The target was large ribosomal subunit protein uL24 of Thermococcus kodakarensis. Its binding site ran from a largely nonpolar helical patch across several strands to loops, with arginines and lysines scattered throughout.

Target sequence: MKLDMKQPRKQRKFLYNAPLHLRGKIMSAPLSKELREKYGVRNLPIRVGDKVKVMRGDFKGVEGKVVEVDLRRYRIHVEGVTHKKTDGTEVFYPLHPSNVMIVELNLEDEKREKIIERRAA

Starting minibinder, 80 residues: DLKKEVDEFEKLIIELDRLVKKHGLKGLKEIIRMLKIALKEYKEAAKDEDESEEIRELTKDQLKIKKEAIREVIEEIKSQ

Structure prediction before any mutation:
């Protein structure tokens, strides 16, 4: 994309979009070998409904579906990845995208599949 | 080497943070905070000498992708 420094609205649009671009990269997780071979991409931003496998930490090896993505705190919640508080309440154990691998994609959003195809081309 | 990739990632975050402050780019302040959290997680991953080579390579790939994205934004800021 060519930036025209003499047009402030175009410069503001670039700066406005940079956080979204970076946020997507920050919240990305690697794909399993099977998914990398099938789709031709190595990483994707995590979405609710994706199935992930924990790569490290107390829950290493556990698989589950993502039920929440918290962009502001760099954390996700995964089914079955929980702990009990001292009052007995069961709460999600926060995971970080750097510590998980995507093993199944949620493709209910048709736009996601198109995005994947464009990156693979 | 994973530690080398993490060190380079840290250097890029420091430079981006400096440019964000210098140019008053408030829209990237939250991004810097998120990057620092990610850096902490990658530093912890780099300390795990028993981690499998497969997981280590996946982690290096992630770092390379994030580093390149940061470089792109840095270059855009500097091209003003």
């Amino acid at each position: 994309m060519k930036l025209d420094m003499k047009q402030p609205r175009k410069q503001r649009k670039f700066l406005y979009n940079a956080p979204l671009h970076l946020r997507g990269k920050i919240m990305s997780a690697p794909l399993s070998k099977e998914l990398r071979e099938k789709y031709g991409v190595r990483n994707l931003p995590i979405r609710v409904g994706d199935k992930v496998k924990v790569m490290r930490g107390d829950f290493k090896g556990v698989e589950g579906k993502v039920v929440e993505v918290d962009l502001r705190r760099y954390r996700i919640h995964v089914e079955g990845v929980t702990h009990k508080k001292t009052d007995g309440t069961e709460v999600f154990y926060p995971l970080h995208p750097s510590n998980v691998m995507i093993v199944e994609l949620n493709l209910e959003d048709e736009k996601r599949e198109k995005i994947i195809e464009r990156r693979a081309a | 080497d994973l530690k080398k990739e993490v060190d380079e990632f840290e250097k890029l975050i420091i430079e981006l943070d400096r440019l964000v402050k210098k140019h008053g780019l408030k829209g990237l302040k939250e991004i810097i905070r998120m990057l620092k959290i990610a850096l902490k997680e990658y530093k912890e991953a780099a300390k795990d000498e028993d981690e499998s080579e497969e997981i280590r390579e996946l982690t290096k790939d992630q770092l390379k992708i994030k580093k390149e994205a940061i470089r792109e934004v840095i270059e855009e800021i500097k091209s003003q």

All structures and changes in binding described here were computational predictions, not observations. The binder met the site mainly with its second and third helices and the loop between them. Each variant was made from the best design so far, the incumbent, and compared with it. Below, numbered positions belong to the binder, while names such as R56 denote target residues.

The first variant combined E to I at position 41 in helix 2 with I to S at position 55 and Q to N at position 62 in helix 3. The glutamate had hydrogen-bonded to H96 and N99, the isoleucine had touched M55, and the glutamine had bonded to the S28 backbone beside P30. Slightly superior by the score, this became the incumbent. The new isoleucine lay against Y74 and H96, and the serine made little contact. The shorter amide kept its bond and added one to N43, a plausible but unisolated source of the gain.

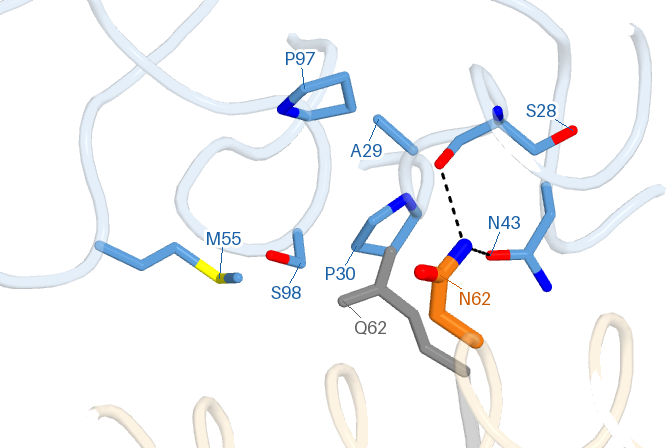
Q to N at position 62, old side chain gray and new orange, with target S28, P30 and N43 in blue. The close-ups each come from a single predicted structure, whose polar contacts are dashed; the text follows the consensus of the predictions, so the two can differ.

Next came I to W at position 31, Y to L at position 42, N to R at position 62 and E to R at position 76. The old residues had touched, respectively, the helical patch around L22, S98, the strand around S28, and F14 with L15. The variant was far inferior. The binder shifted, and the arginine at position 62 sat near R56, suggesting charge repulsion, although the bulky tryptophan could also have contributed.

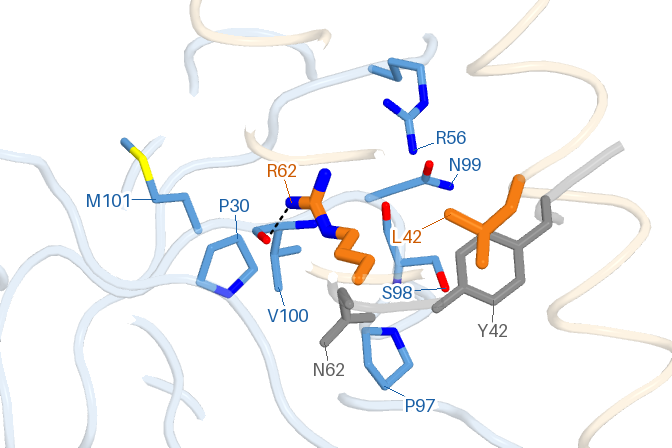
N to R at position 62 and Y to L at position 42, with target P30, R56 and S98.

Another variant joined A to D at position 45, D to Y at position 48, E to Y at position 51 and A to Y at position 69. The first three had bordered R56, the glutamate forming a salt bridge, and the fourth had touched K25. By the score it fell far below the incumbent. All three new neighbors of R56 contacted it, and the tyrosine at position 69 reached F14, H21 and L22, but position 59 lost its bond to R56. The added contacts did not explain the loss.

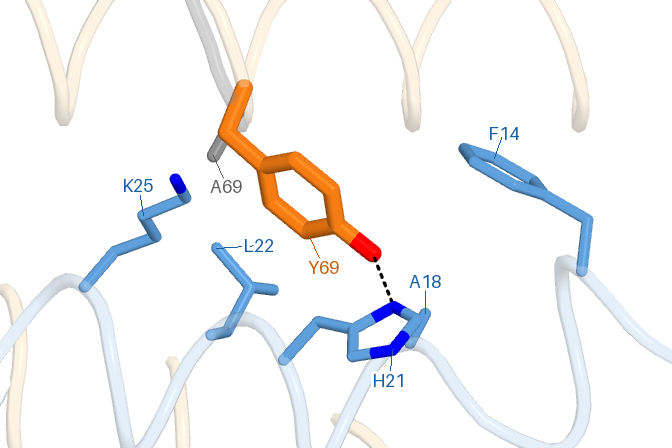
A to Y at position 69, with target F14, H21, L22 and K25.

E to W at position 51 was tried alone, replacing the loop's salt-bridging glutamate beside R56. It proved slightly superior and was kept. The indole rested on M55 and R56, while the aspartate at position 48 took over the salt bridge. The loop probably gained nonpolar contact without leaving the arginine unpaired.

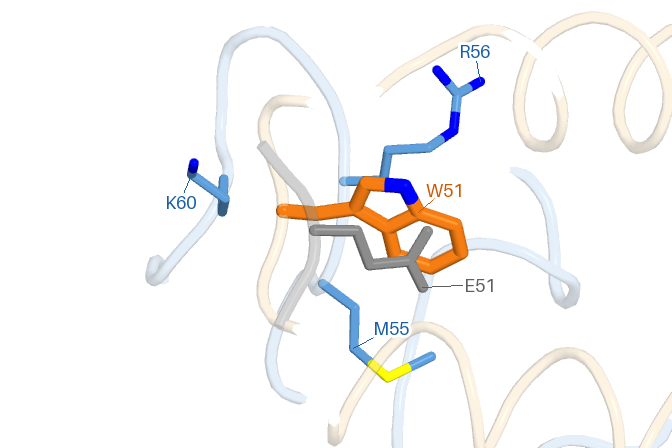
E to W at position 51, with target M55, R56 and K60.

E to R at position 76 reversed a charge that had lain against Q11, F14 and L15. The result was inferior. Of those partners the arginine kept only F14, and a positive charge may have suited this basic target helix poorly.

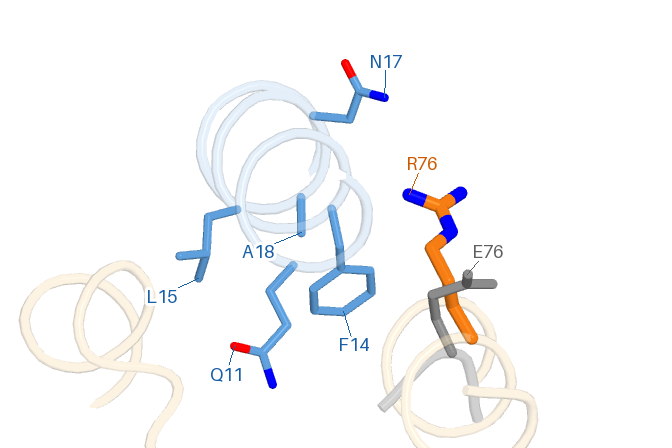
E to R at position 76, with target Q11, F14 and L15.

I to V at position 37 shortened a helix 2 side chain touching R73 and Y74. This was probably inferior, and the incumbent stood. Valine reached only Y74, so the missing methyl group may have supplied useful packing.

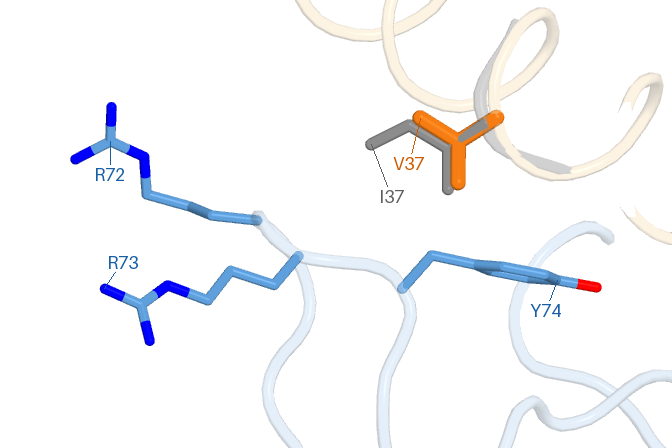
I to V at position 37, with target R73 and Y74.

L to F at position 28 enlarged the residue covering A18 and P19. The score was essentially unchanged, and leucine stayed. The ring covered the same pair, apparently gaining nothing from its size.

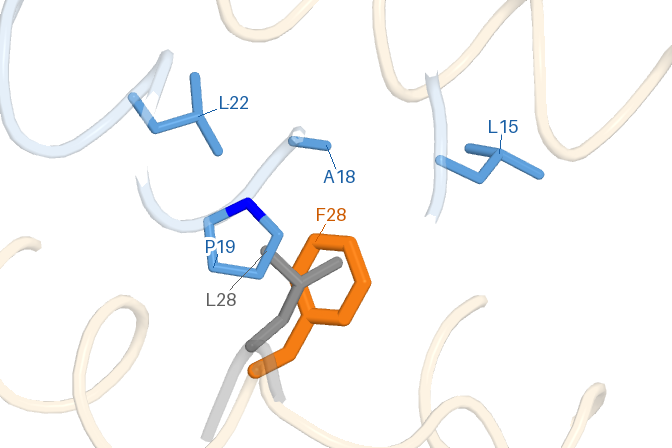
L to F at position 28, with target A18 and P19.

E to D at position 30, Y to T at position 42 and Q to S at position 80 followed together. The glutamate had paired with R72, the tyrosine had leaned on S98, and the glutamine had only grazed the target. The combination ranked inferior. Aspartate preserved the salt bridge, threonine hydrogen-bonded to S98, and serine remained peripheral. Lost aromatic packing was one possible cause, and the lost bond from position 33 to the R72 backbone another.

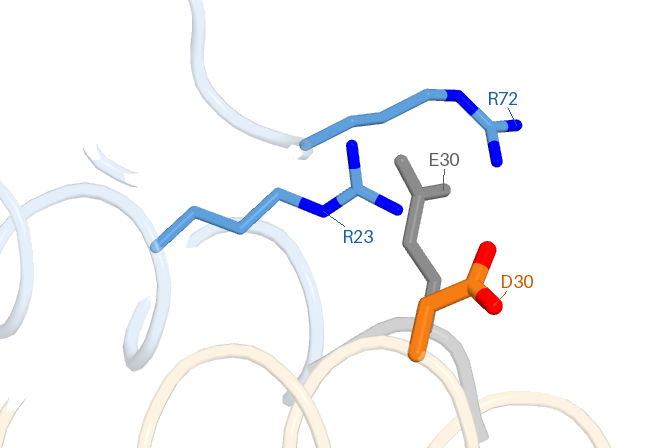
E to D at position 30, with target R23 and R72.

The next variant carried K to R at position 11, L to F at position 35, A to I at position 38 and W to Y at position 51. The lysine had lacked a steady partner, while the others had touched I26, Y74, and M55 with R56, respectively. It came out about level and was set aside. Phenylalanine added L22, isoleucine added I26, and tyrosine kept the tryptophan's partners. Extra nonpolar bulk brought no evident net benefit.

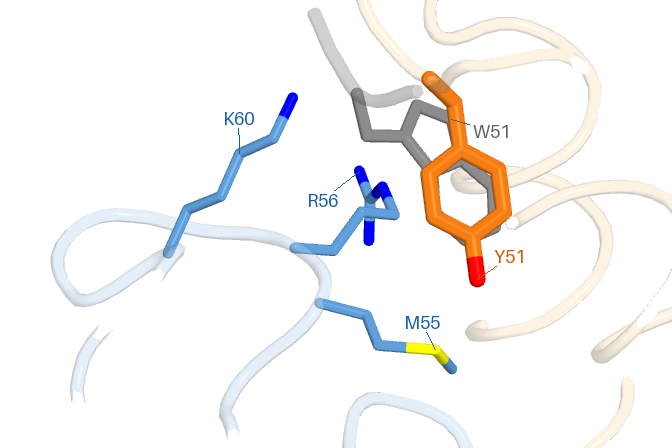
W to Y at position 51, with target M55, R56 and K60.

N to L at position 62 exchanged the amide bonded to S28 and N43 for a hydrocarbon of similar size. This variant was far inferior by the score. Leucine still touched A29 and P30, but its side chain could form neither hydrogen bond. Covering those polar groups without satisfying them was the likely cost.

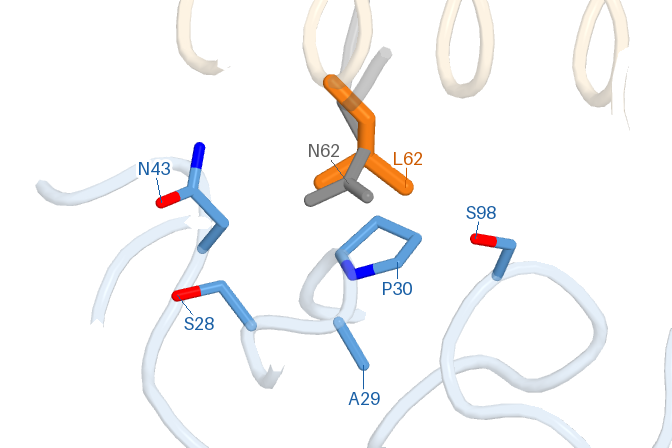
N to L at position 62, with target S28, P30 and N43.

L to Q at position 58 put an amide where leucine had packed against P30 and M55. The score placed it below the incumbent. Glutamine kept P30 and bonded to the L31 backbone but left M55. The new bond presumably did not repay the lost packing and the cost of stripping water from an amide.

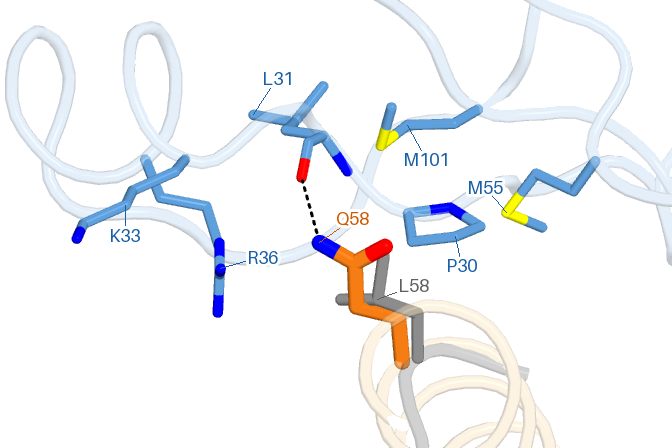
L to Q at position 58, with target P30, L31 and M55.

W to Y at position 51 was then combined with L to A at position 58, K to I at position 60 and I to D at position 65. Tryptophan had covered M55 and R56, leucine P30 and M55, and isoleucine K25 and N43, while lysine had no steady contact. The outcome was a near tie, leaving the incumbent in place. Tyrosine kept both partners, alanine retained P30, and aspartate formed a salt bridge with K25, which may have offset reduced packing.

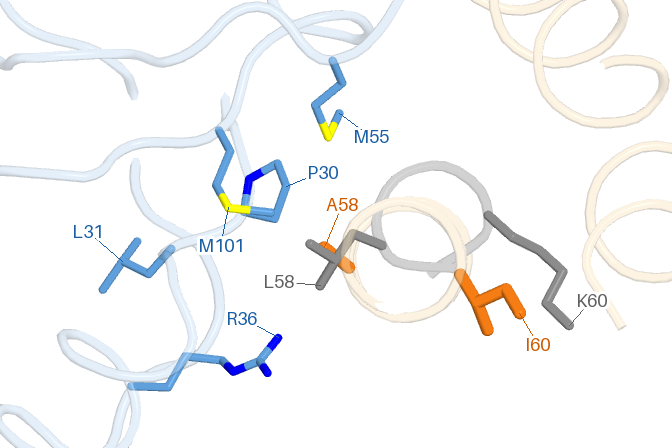
L to A at position 58 and K to I at position 60, with target P30 and M55.

Another set comprised G to I at position 27, L to F at position 28, M to Q at position 34 and W to Y at position 51. Glycine had scarcely reached P19, leucine had covered A18 and P19, methionine had touched I26, L71 and R72, and tryptophan had lain on M55 and R56. The variant was superior, and all four replacements were carried forward. Isoleucine now packed against P19, glutamine met Y74, and both new rings kept their predecessors' partners. Since the phenylalanine had been neutral alone and the tyrosine had appeared in neutral combinations, positions 27 and 34 were the likelier contributors, though neither was isolated.

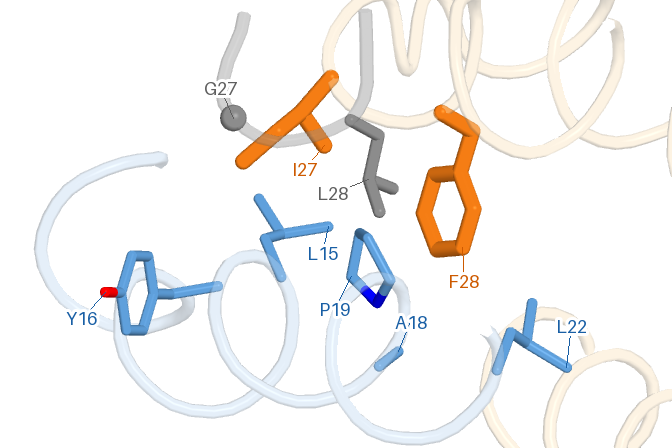
L to F at position 28 and G to I at position 27, with target A18 and P19.

N to V at position 62 placed a branched side chain where the amide had linked S28 and N43. It was inferior to the new incumbent. Valine touched only P30 and, like leucine, probably suffered for lack of the hydrogen bonds.

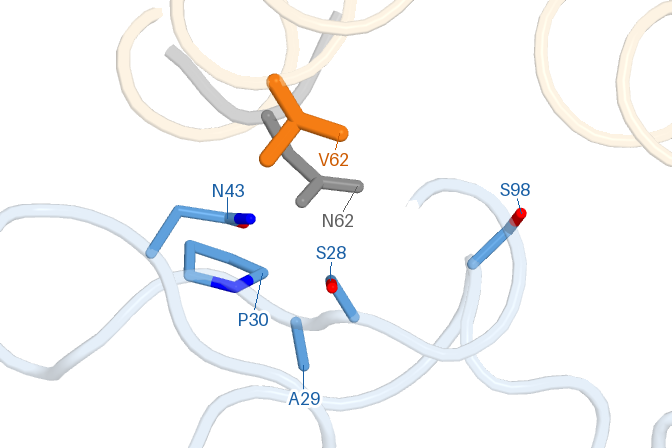
N to V at position 62, with target S28, P30 and N43.

I to D at position 27, Q to I at position 34 and I to E at position 65 altered residues touching P19, Y74 and N43, respectively. The score hardly moved, and none was adopted. Aspartate nearly lost P19, isoleucine spread over I26, L71, R72 and Y74, and glutamate formed salt bridges with K25, R42 and R119. Gains and losses may have cancelled.

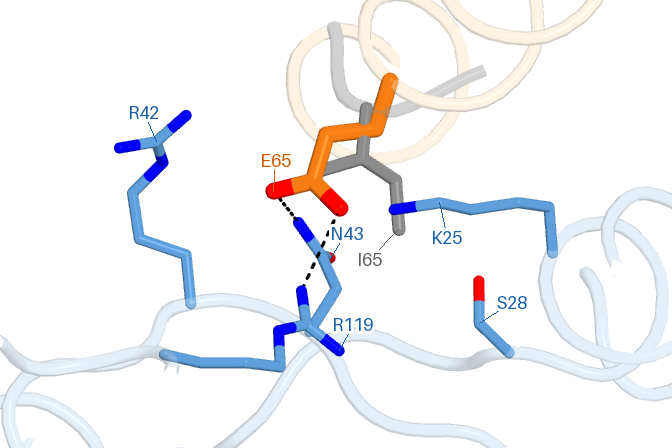
I to E at position 65, with target K25, R42, N43 and R119.

H to F at position 23 accompanied I to L at position 65 and E to T at position 72. Histidine had lacked a steady partner, isoleucine had touched N43, and glutamate had bonded to H21. This variant was about equal and was not kept. Phenylalanine found no partner either, leucine added K25, and threonine gave up the H21 bond, which thus seemed dispensable in this combination.

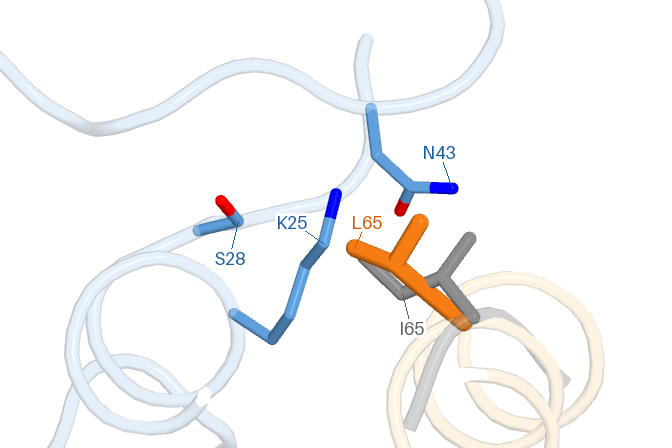
I to L at position 65, with target K25 and N43.

L to I at position 58 moved the branch point of a side chain now resting on P30 and M101. The isomer was inferior by the score. It kept both contacts, but the asparagine one helical turn away lost its bonds to S28 and N43, suggesting that shape here affected the seating of that neighbor.

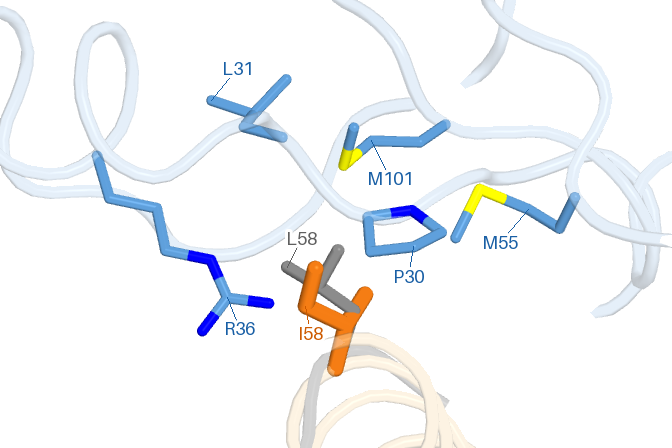
L to I at position 58, with target P30 and M101.

A further variant made L to D at position 25, I to L at position 41, E to D at position 44 and D to W at position 48. The old leucine and glutamate had brushed L15 and R56, the isoleucine had touched H96, and the aspartate had paired with R56. It ranked far inferior. The new leucine kept H96, but tryptophan found no steady contact, and positions 51 and 58 lost M55 and P30. Removing the salt bridge may have unsettled the loop, although the blame could not be assigned to one replacement.

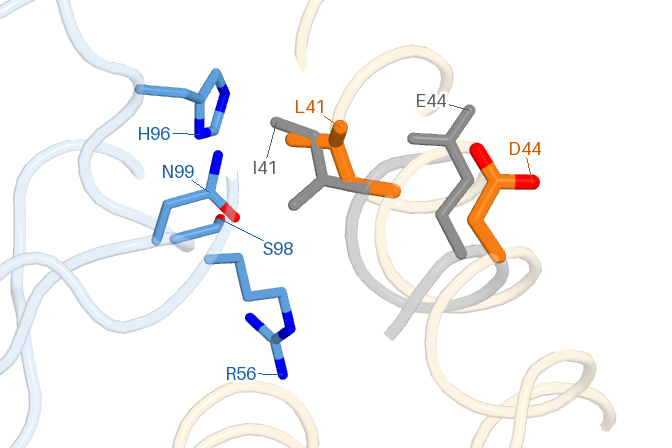
I to L at position 41 and E to D at position 44, with target R56 and H96.

The best design overall therefore carried G to I at position 27, L to F at position 28, M to Q at position 34, E to I at position 41, E to Y at position 51, I to S at position 55 and Q to N at position 62. It was far superior to the start by the score, and its interface was predicted with confidence.

Final sequence: DLKKEVDEFEKLIIELDRLVKKHGLKIFKEIIRQLKIALKIYKEAAKDEDYSEESRELTKDNLKIKKEAIREVIEEIKSQ

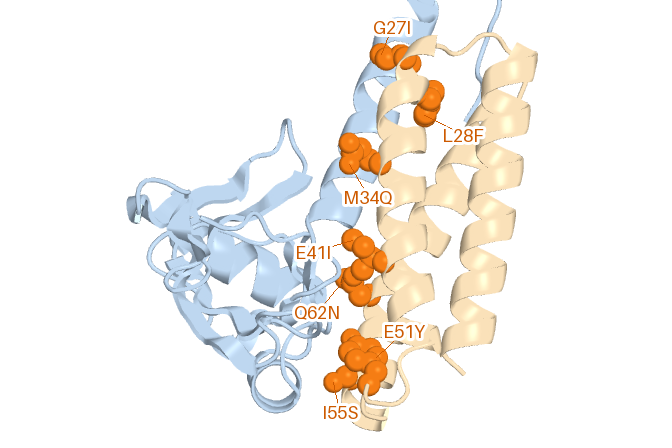
The final complex, with the target pale blue, the binder pale orange and side chains that differ from the start as orange spheres.

The predictions favored a binder with nonpolar side chains at positions 27, 28, 31, 35 and 73, covering the target patch from A18 to I26, and with isoleucine at position 41 and tyrosine at position 42 against H96 and S98. In the loop they favored an aromatic ring at position 51 over M55 and R56, alongside an aspartate at position 48 to pair with that arginine. The clearest preferences lay in helix 3: asparagine at position 62 to bond with S28 and N43, leucine at position 58 on P30, and glutamate over arginine at position 76. Position 65 accepted aliphatic or acidic residues, at least in combinations. The predictions argued against nonpolar residues at position 62 and, less directly, against placing a positive charge near R56 or removing its acidic partner at position 48. Added bulk was no reliable route to stronger predicted binding.